The surface covered by this antibody was a stretch of beta sheet, with its adjoining loops, on a monooxygenase from Thermobifida fusca, possibly just one domain of that protein. Its chemistry was mixed: the strands carried arginines, histidines and glutamates, while one loop presented a valine and a tryptophan. All the structures and binding outcomes described here came from computation, not experiment.

The target had this sequence: MGDDEEEYHGTVTAVFDETEVTVTAHLAGHFDPLSGEYRWTGRLVADPELDRLFRQGQRAVLLRTPEGYAGKGELVEVNVWGGYRVRGRGRPPFAVPELSAEEI

The starting antibody Fv had these heavy-chain and light-chain sequences: VH: EVQLLESGGGLVQPGGSLRLSCAASGFTFSSSDMSWVRQAPGKGLEWVSAIYSGGGRTYYADSVKGRFTISRDNSKNTLYLQMNSLRAEDTAVYYCVKLEIDKDAGGPTYLDSWGRGTTVTVSS VL: QSVLTQPPSVSEAPGQRVTIACSGSSSNIVLGYVSWYQQLPGKAPTLLIYYNDKRASGVSDRFSGSKSGTSASLAISGLQSEDEADYYCAAWDLDEDIIVFGGGTKVTVL

Modelled complex:
């Protein structure tokens, strides 16, 4: 019935070279056993400052959550509703339950 | 109370054209995003097109791109679907739908109110 | 097919509970919000459940929605003959950039 995916729906601070933007994000992730790394994806809700940065060519972003997690990501594209698809690998900007050492 | 009333359906030959209209009342049409959803006989629901409240942004399913044009006239509270180059597979009931978009969700969330539908039959 | 997967039909006796599964993916059920629509025979669909588990105005509390991971469920308790209808799940999909539907489930009251 359920799934092993983790999810985050809430506020993030999107950090770019020149500025920070606070936006709402919807993120999900899972451990990918083929690559051996955690993968995560989602969207950042539309924001005029985010739009300006994206039009200026900025793609690399660090997402921080209020809980103190941070993850490196990439802005991929804008959708028809003005939000931005984001994805990343490795440590996500949200909590992931630890796995046993044998499952690493 | 929200009311959506579709019209303009009918029988048309392949390659022909039809224009559907949807008269809206009971809500602020000019602030609402709208959509068309269709249902072929005996089949499920298929999303066809959407239009932003200001009319500047539109979206189309791949199956209708280049053939259908969604539009709206906010001064008349009316949604339209111009259907060109009709094919047999376009045969369906077409529903006018009020689309709920949530800024915190970052896009559409649900299809709030549905019209009664208008039937389009594409046949020789 | 449909982006979301539903069983084609379910049936139960009056007064019983039936559940309808809706299987999707991280791009839709996890990341988006699930909604459910009831289509009575010969009628237009109507909104039943939105935001995963909230009932639309006027909808009986016999209907409930839930989701877990990539799966969502609609439950109908106290099944009645007027519940015979087609039921569709839907969700916002990040990859398709629209609301996507399940194939529909016909509920039959035995």
């Amino acid at each position: 019935m359920g799934d092993d995916e983790e999810e985050y729906h809430g506020t993030v601070t999107a950090v770019f070279d020149e500025t920070e933007v606070t936006v709402t994000a919807h993120l999900a992730g899972h451990f990918d056993p083929l690559s051996g790394e955690y993968r995560w994806t989602g969207r950042l809700v539309a924001d005029p400052e985010l739009d300006r940065l994206f039009r200026q060519g900025q793609r690399a972003v660090l997402l921080r959550t209020p809980e103190g997690y941070a993850g490196k990501g990439e802005l991929v594209e804008v959708n028809v509703w003005g939000g931005y698809r984001v994805r990343g690998r490795g440590r996500p900007p949200f909590a992931v339950p630890e796995l046993s050492a044998e499952e690493i | 109370e929200v009311q959506l009333l579709e019209s303009g359906g009918g029988l048309v030959q392949p390659g022909g054209s039809l224009r559907l209209s949807c008269a809206a009342s009971g809500f602020t049409f000019s602030s609402s995003d709208m959509s068309w959803v269709r249902q072929a006989p005996g089949k499920g629901l298929e999303w066809v097109s959407a239009i932003y409240s200001g009319g500047g942004r539109t979206y189309y399913a791949d199956s209708v791109k280049g053939r259908f044009t969604i539009s709206r006239d906010n001064s008349k509270n009316t949604l339209y679907l111009q259907m060109n180059s009709l094919r047999a597979e376009d045969t369906a009931v077409y529903y006018c739908v009020k689309l709920e978009i949530d800024k915190d969700a970052g896009g559409p969330t649900y299809l709030d109110s549905w019209g009664r539908g208008t039937t389009v039959t594409v046949s020789s | 097919q449909s982006v979301l997967t539903q069983p084609p039909s379910v049936s139960e006796a009056p007064g019983q509970r039936v559940t309808i599964a809706c299987s999707g993916s991280s791009s839709n059920i996890v990341l988006g919000y699930v909604s459910w629509y009831q289509q009575l025979p010969g009628k237009a669909p109507t909104l039943l459940i939105y935001y995963n588990d909230k009932r639309a105005s006027g909808v009986s509390d016999r209907f409930s929605g839930s989701k877990s991971g990539t799966s969502a469920s609609l439950a109908i308790s106290g099944l009645q003959s007027e519940d015979e209808a087609d039921y569709y799940c839907a969700a916002w999909d990040l990859d398709e950039d629209i609301i996507v539907f399940g194939g529909g489930t016909k509920v039959t009251v035995l």

Residues were numbered sequentially along each chain, without an antibody numbering scheme. In the starting model, heavy-chain Ile101 and Pro108 of CDR-H3 and light-chain Trp92 of CDR-L3 gathered around the target's Trp81. Light-chain Leu31 of CDR-L1 lay across the sheet, and light-chain Asp95 formed a salt bridge with the target's Arg85. Each round was built on the best design so far, the baseline, and compared with it.

Round one combined heavy-chain A50L with light-chain L94F, and computed binding went down. Heavy-chain Ala50, in CDR-H2, had only grazed the target's Trp81, while light-chain Leu94, in CDR-L3, had rested against the target's Gly42, Arg43 and Arg85. Both mutations added bulk, so crowding was plausible, but the mutant could not be placed reliably and neither change could be singled out. The starting design remained the baseline.

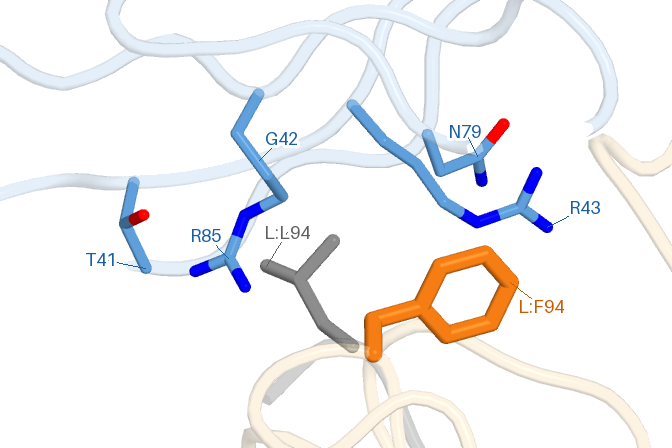
Light-chain L94F is shown with the old side chain in gray, the new one in orange, and target residues including Gly42, Arg43 and Arg85 in blue. Dashes in these pictures mark polar contacts in a single prediction; the discussion ignores those that don't recur across predictions.

With heavy-chain I101R and light-chain D97A, round two scored far below the baseline. The isoleucine had leaned on the target's Trp81, and the aspartate, in CDR-L3, had hydrogen bonded to the backbone of the target's Val80 and, through its own backbone, to Trp81. No dependable complex emerged afterward. Putting a charge at a hydrophobic contact could have been costly, as could removing a hydrogen bond acceptor, and both mutations were dropped.

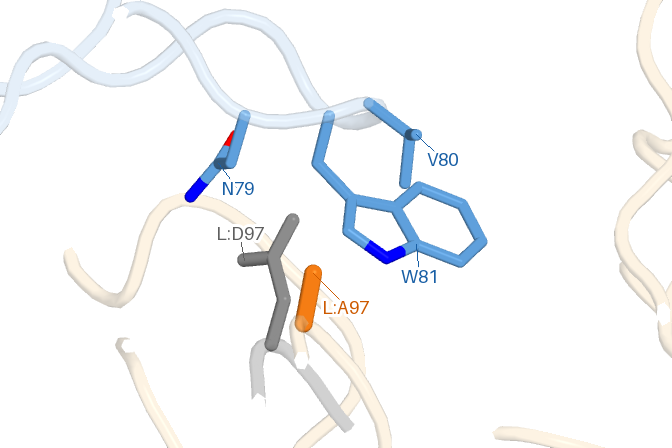
Light-chain D97A appears beside the target's Asn79, Val80 and Trp81.

In round three, light-chain L94D was predicted to be tolerated, leaving computed binding about level. The aspartate gave up leucine's packing on the target's Gly42 but formed salt bridges with Arg43 and Arg85, plus a backbone hydrogen bond to the latter. Elsewhere, light-chain Lys67 paired with the target's Glu7, while light-chain Leu31 and Trp92 lost interactions with the target's Arg43. An acid suited this basic patch, but the gains apparently only offset the losses, and leucine stayed.

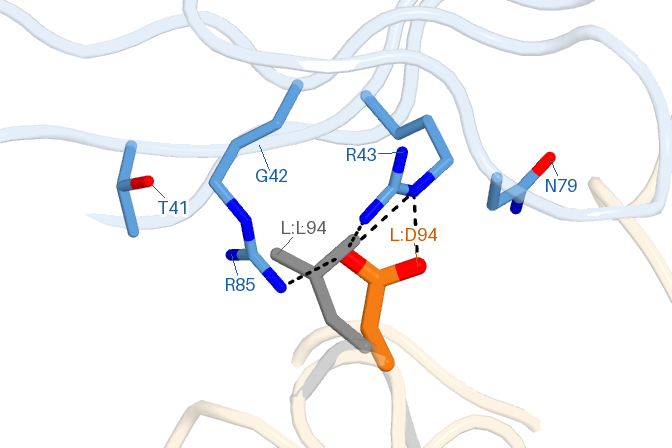
Light-chain L94D is drawn with the target's Gly42, Arg43 and Arg85.

Round four introduced heavy-chain Y52T, and predicted affinity rose. Neither tyrosine nor threonine at this CDR-H2 position held a consistent contact with the target. The clear gain lay elsewhere, with light-chain Val30 now against the target's Glu5. Removing a large ring may have let the antibody settle differently, although the contacts did not really explain the result. Y52T entered the baseline.

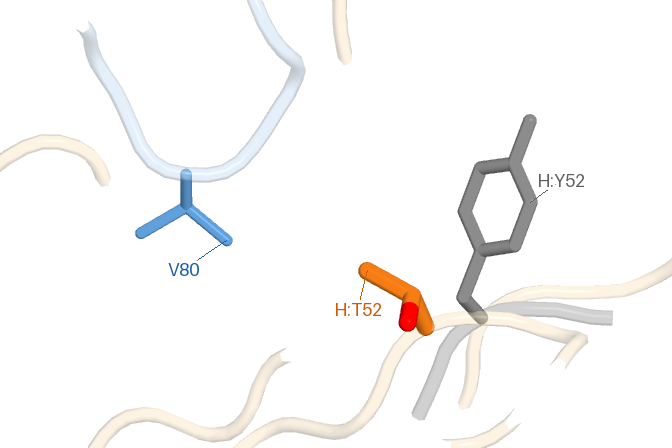
Heavy-chain Y52T is shown with the target's Val80.

Heavy-chain P108L, in round five, was predicted to be severely damaging. The proline had lain against the target's Trp81, whereas the leucine variant had no trustworthy binding geometry. Proline offers an aromatic ring a compact packing surface and also restrains the backbone, so the mutation may have disturbed both the contact and the shape of CDR-H3. Proline was retained.

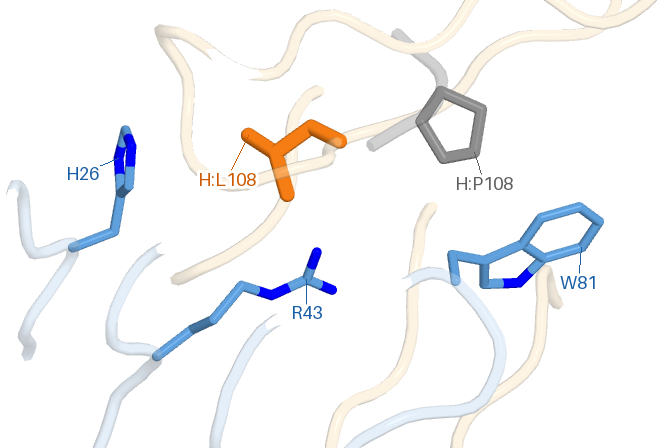
Heavy-chain P108L appears with the target's His26, Arg43 and Trp81.

Round six paired heavy-chain D104I with light-chain L94I, and predicted affinity fell sharply. In the baseline, heavy-chain Asp104 of CDR-H3 made a backbone hydrogen bond to the target's His26, and light-chain Leu94 sat against the target's Gly42 and Arg85. The mutant's position was too uncertain to read contacts from. Isoleucine branches right next to the backbone and might have strained either loop, but the pair was discarded without revealing which.

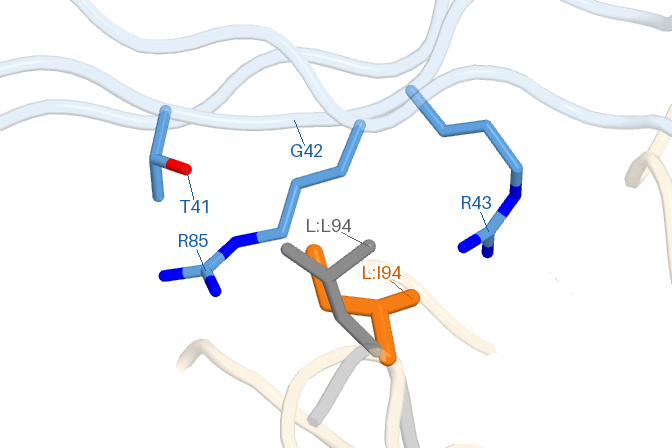
Light-chain L94I is pictured with the target's Thr41, Gly42, Arg43 and Arg85.

Light-chain D97Q scored below the baseline in round seven. The aspartate had been packed against the target's Asn79 and Val80, whereas glutamine only brushed Glu77 and Asn79. Backbone hydrogen bonds also shifted, with heavy-chain Asp104 exchanging the target's His26 for Arg43. In this setting the longer side chain seemed to find no firm partner, and it was not carried forward.

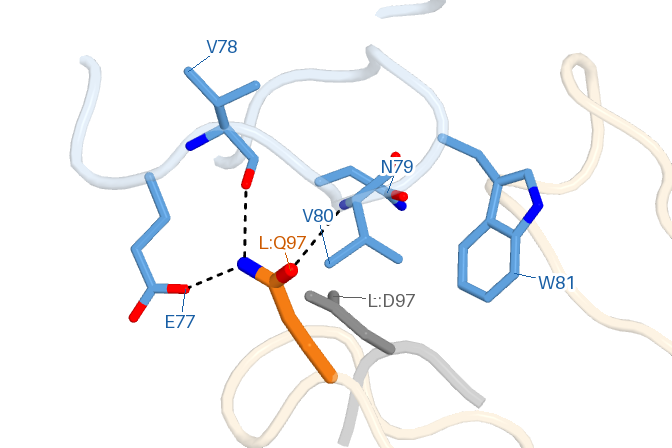
Light-chain D97Q is shown alongside the target's residues from Glu77 to Trp81.

Round eight tested light-chain L94I alone, and the modelled interface deteriorated. Isoleucine kept the contact with the target's Gly42 but packed on Arg43 in place of Arg85. Since leucine and isoleucine have the same size and similar hydrophobicity, the likely cause was shape, specifically where the side chain branched. The baseline was unchanged.

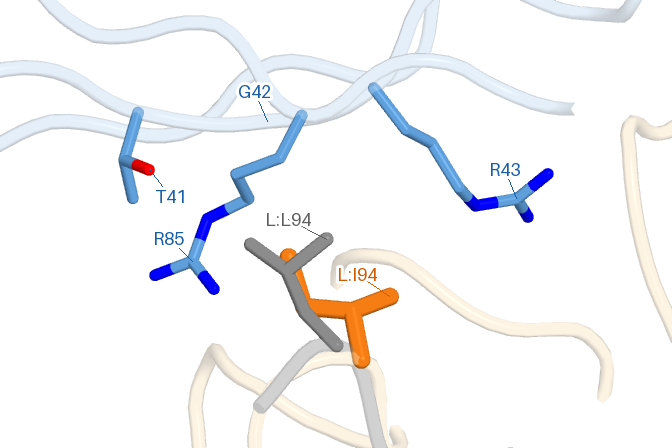
The target's Gly42, Arg43 and Arg85 are drawn around light-chain L94I.

Computed binding went down with heavy-chain D104E/A105G in round nine. The glutamate lay against the target's Val45, and the backbone hydrogen bond that aspartate had made to His26 was gone. Glycine preserved alanine's backbone bond to the target's Arg43. Farther away, light-chain Trp92 came off the target's Trp81, and light-chain Val30 off its Glu5. A longer acid beside a more flexible residue may have rearranged CDR-H3, though their separate effects were unknown. Neither was kept.

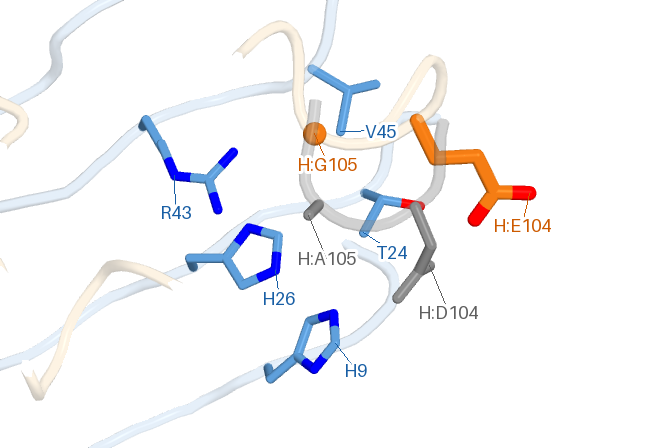
Heavy-chain D104E/A105G appears with the target's His9, His26, Arg43 and Val45.

Round ten brought light-chain L31Y/D97M, which scored far below the baseline. Leu31 had covered the target's His26, Leu27, Ala28 and Gly42 and made a backbone hydrogen bond to Arg43, while light-chain Asp97 had met the target's Asn79 and Val80. No convincing arrangement was found for the mutant. Tyrosine may have been too large for the leucine's seat on the sheet, but methionine could also have contributed, and both were set aside.

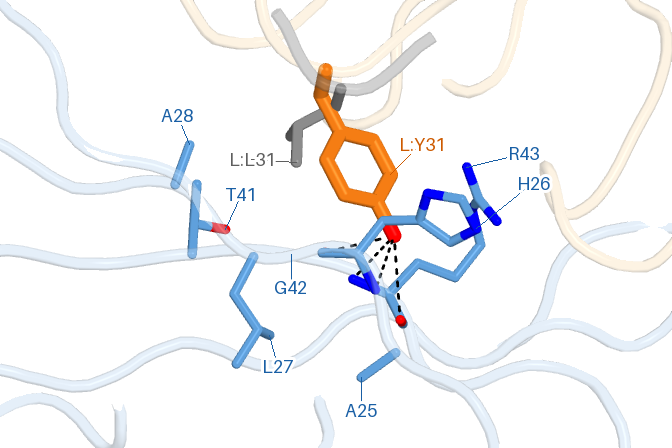
Light-chain L31Y is shown with the target's His26, Leu27, Ala28, Gly42 and Arg43.

In round eleven, heavy-chain G107Y sent computed binding steeply down. This CDR-H3 glycine had made only glancing contact with the target's Trp81, and the tyrosine variant could not be positioned with any certainty. Glycine fits tight spaces and adopts backbone angles that other residues resist, and either property may have mattered here. The baseline kept it.

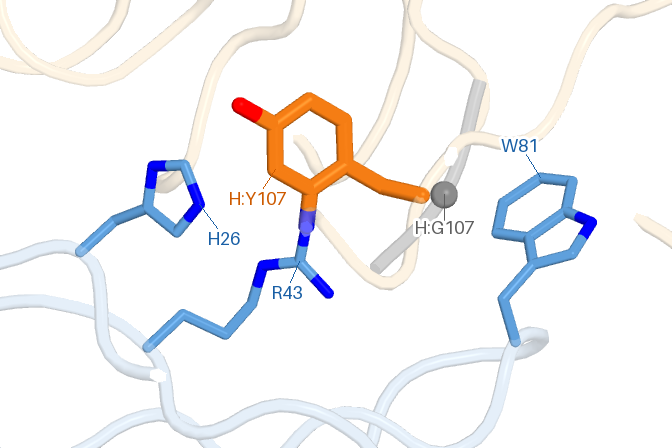
Heavy-chain G107Y is drawn with the target's His26, Arg43 and Trp81.

Round twelve joined heavy-chain G107F to light-chain S26M, a combination predicted to be strongly damaging. The serine, in CDR-L1, had skimmed the target's Glu5 and Ala28, and the glycine had been at the edge of its Trp81. Again the new contacts could not be established. The result fitted the idea that an aromatic ring was unwelcome at heavy-chain position 107, but left the methionine's effect unresolved. Neither mutation survived.

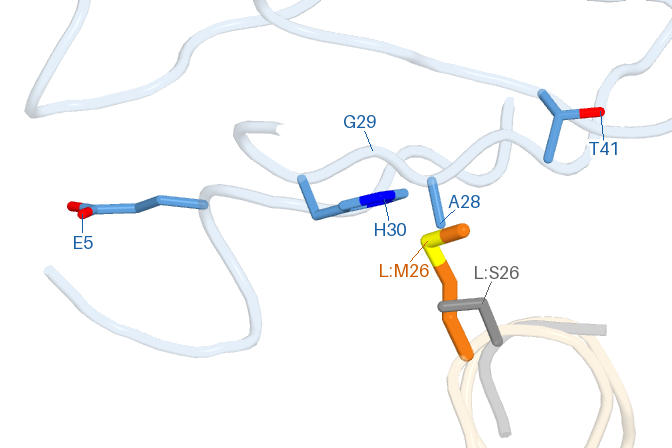
Light-chain S26M appears with target residues including Glu5 and Ala28.

For light-chain L94W, in round thirteen, predicted affinity fell a long way. Leucine had fitted against the target's Gly42 and Arg85, while tryptophan yielded no reliable complex. A glycine in a strand can leave a shallow hollow between larger neighbors, and an indole ring probably exceeded the room available. Leucine stayed in place.

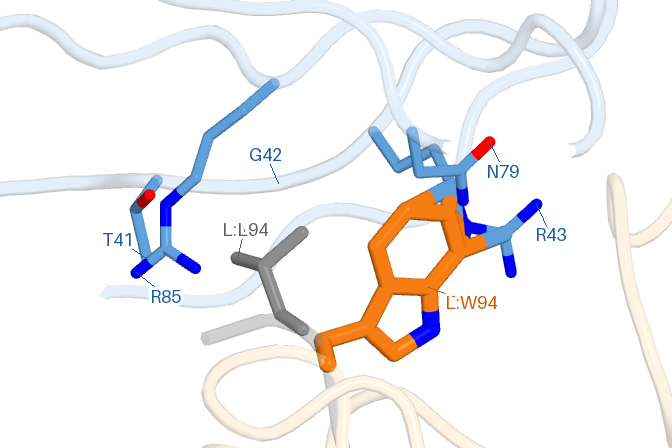
Light-chain L94W is pictured with the target's Gly42, Arg43, Asn79 and Arg85.

Round fourteen combined heavy-chain Y59T with light-chain V30I, and the modelled interface improved. In CDR-H2, threonine maintained the contact that tyrosine had made with the target's Val80. In CDR-L1, isoleucine still rested on the target's Glu5 and Glu7, though it lacked valine's contact with Ala28. A smaller side chain at one site or a slightly longer one at the other may have fitted more comfortably, but the contacts offered no clear explanation. Both mutations passed into the baseline, with the credit undivided.

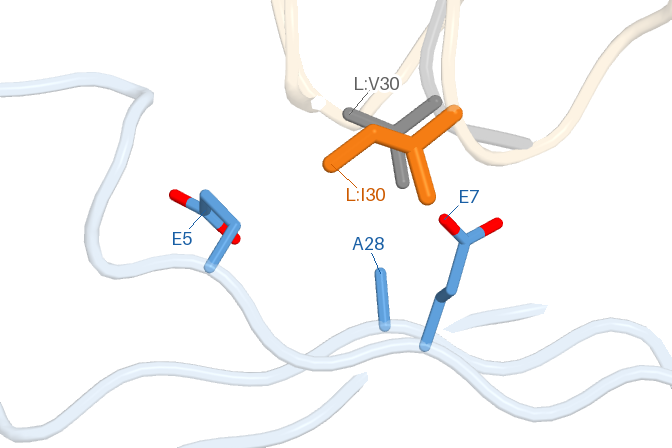
Light-chain V30I is shown with the target's Glu5, Glu7 and Ala28.

Light-chain D97Q returned in round fifteen, and this time it was predicted to be advantageous. Aspartate had hydrogen bonded to the backbone of the target's Val80, whereas glutamine bonded to Glu77, and both packed on Asn79. A neutral amide can donate a hydrogen bond to a carboxylate that aspartate would repel. Glutamine had not made that bond in round seven, so the intervening pair of mutations may have brought it within reach. D97Q was carried forward.

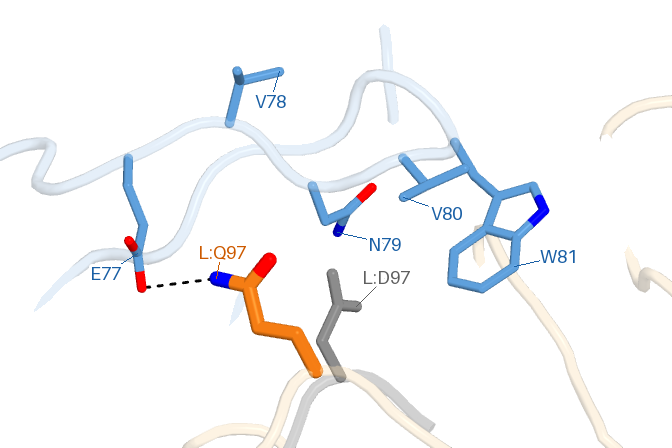
Light-chain D97Q appears with target residues including Glu77, Asn79 and Val80.

Round sixteen put light-chain L94I on this new baseline, and computed binding went down sharply. Isoleucine retained leucine's contacts with the target's Gly42 and Arg85 and added Arg43. However, light-chain Trp92 lost its own packing on that arginine, and heavy-chain Asp104 lost its hydrogen bonds to the target's His9 and His26. New contacts elsewhere, including heavy-chain Ala50 on the target's Trp81, evidently did not compensate. The altered branching may have shifted the whole interface, and the mutation was rejected.

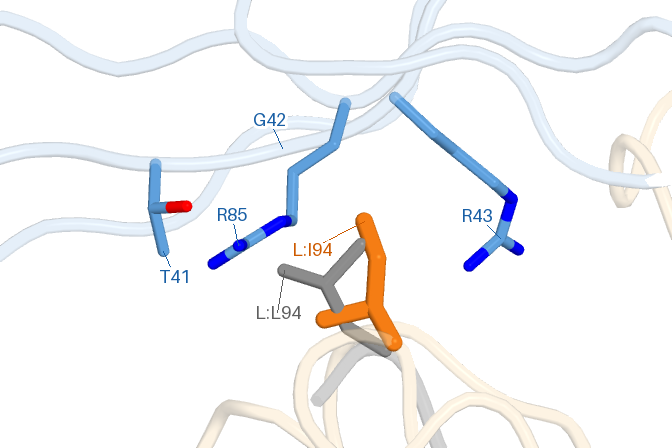
Light-chain L94I is drawn beside the target's Thr41, Gly42, Arg43 and Arg85.

With heavy-chain D33S, in round seventeen, the modelled interface deteriorated greatly. Both residues at this CDR-H1 position hydrogen bonded to the target's Trp81, and the ring even gained packing from heavy-chain Ala50, Thr52 and Leu99. Meanwhile, heavy-chain Asp104 lost its bond to the target's His9, and light-chain Gln97 left the target's Asn79. Perhaps the shorter, neutral serine was a weaker partner for the indole, or drew it inward at the expense of other contacts. Aspartate remained.

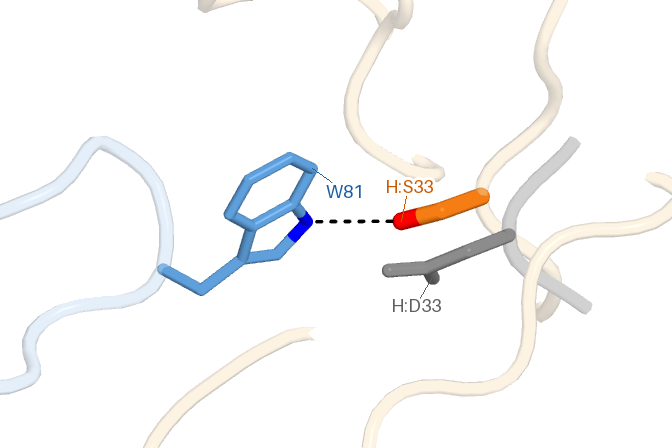
Heavy-chain D33S is shown with the target's Trp81.

The best design overall was therefore the one from round fifteen, carrying heavy-chain Y52T/Y59T and light-chain V30I/D97Q. It scored far above the starting antibody, and its interface was predicted with confidence.

Its sequence was: VH: EVQLLESGGGLVQPGGSLRLSCAASGFTFSSSDMSWVRQAPGKGLEWVSAITSGGGRTTYADSVKGRFTISRDNSKNTLYLQMNSLRAEDTAVYYCVKLEIDKDAGGPTYLDSWGRGTTVTVSS VL: QSVLTQPPSVSEAPGQRVTIACSGSSSNIILGYVSWYQQLPGKAPTLLIYYNDKRASGVSDRFSGSKSGTSASLAISGLQSEDEADYYCAAWDLDEQIIVFGGGTKVTVL

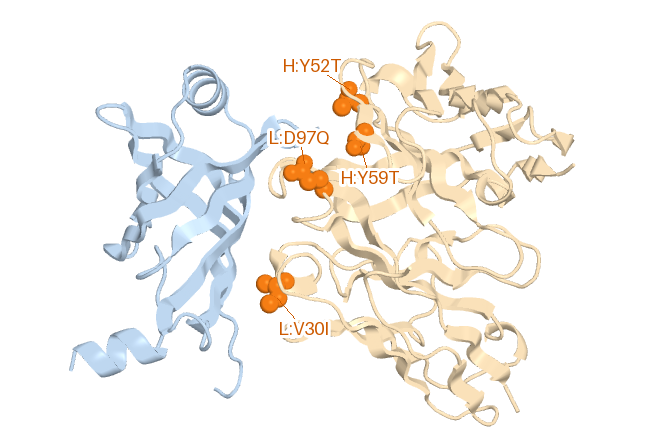
The whole final complex is shown with the target in pale blue, the binder in pale orange, and the side chains that differ from the start as orange spheres.

So what did this target want from a binder? The predictions favored a close fit around its Trp81, with hydrophobic packing from heavy-chain Ile101 and Pro108 and light-chain Trp92, and a hydrogen bond from heavy-chain Asp33. Nearby, heavy-chain Arg57 and Thr59 met the target's Val80, and threonine was preferred to tyrosine at heavy-chain position 52. An amide at light-chain position 97 suited the target's Glu77, but only once heavy-chain Y59T and light-chain V30I were present, which showed why a rejected mutation can deserve another try.

Across the sheet, the favored design laid light-chain Leu31 over the target's His26, Leu27, Ala28 and Gly42, and light-chain Ile30 against its Glu5 and Glu7. Acids supplied polar anchors, with light-chain Asp95 at the target's Arg85 and heavy-chain Asp104 at its His9 and His26. At light-chain position 94, leucine and aspartate did about equally well, suggesting that modest size and branching farther from the backbone mattered more than hydrophobicity.

The predictions argued against isoleucine or tryptophan at that position, aromatic rings in place of heavy-chain Gly107, leucine for heavy-chain Pro108, and serine for heavy-chain Asp33. Extra contacts did not guarantee better computed binding. What the predictions favored was a set of well-fitting side chains that let the antibody hold the tryptophan loop and the sheet at the same time.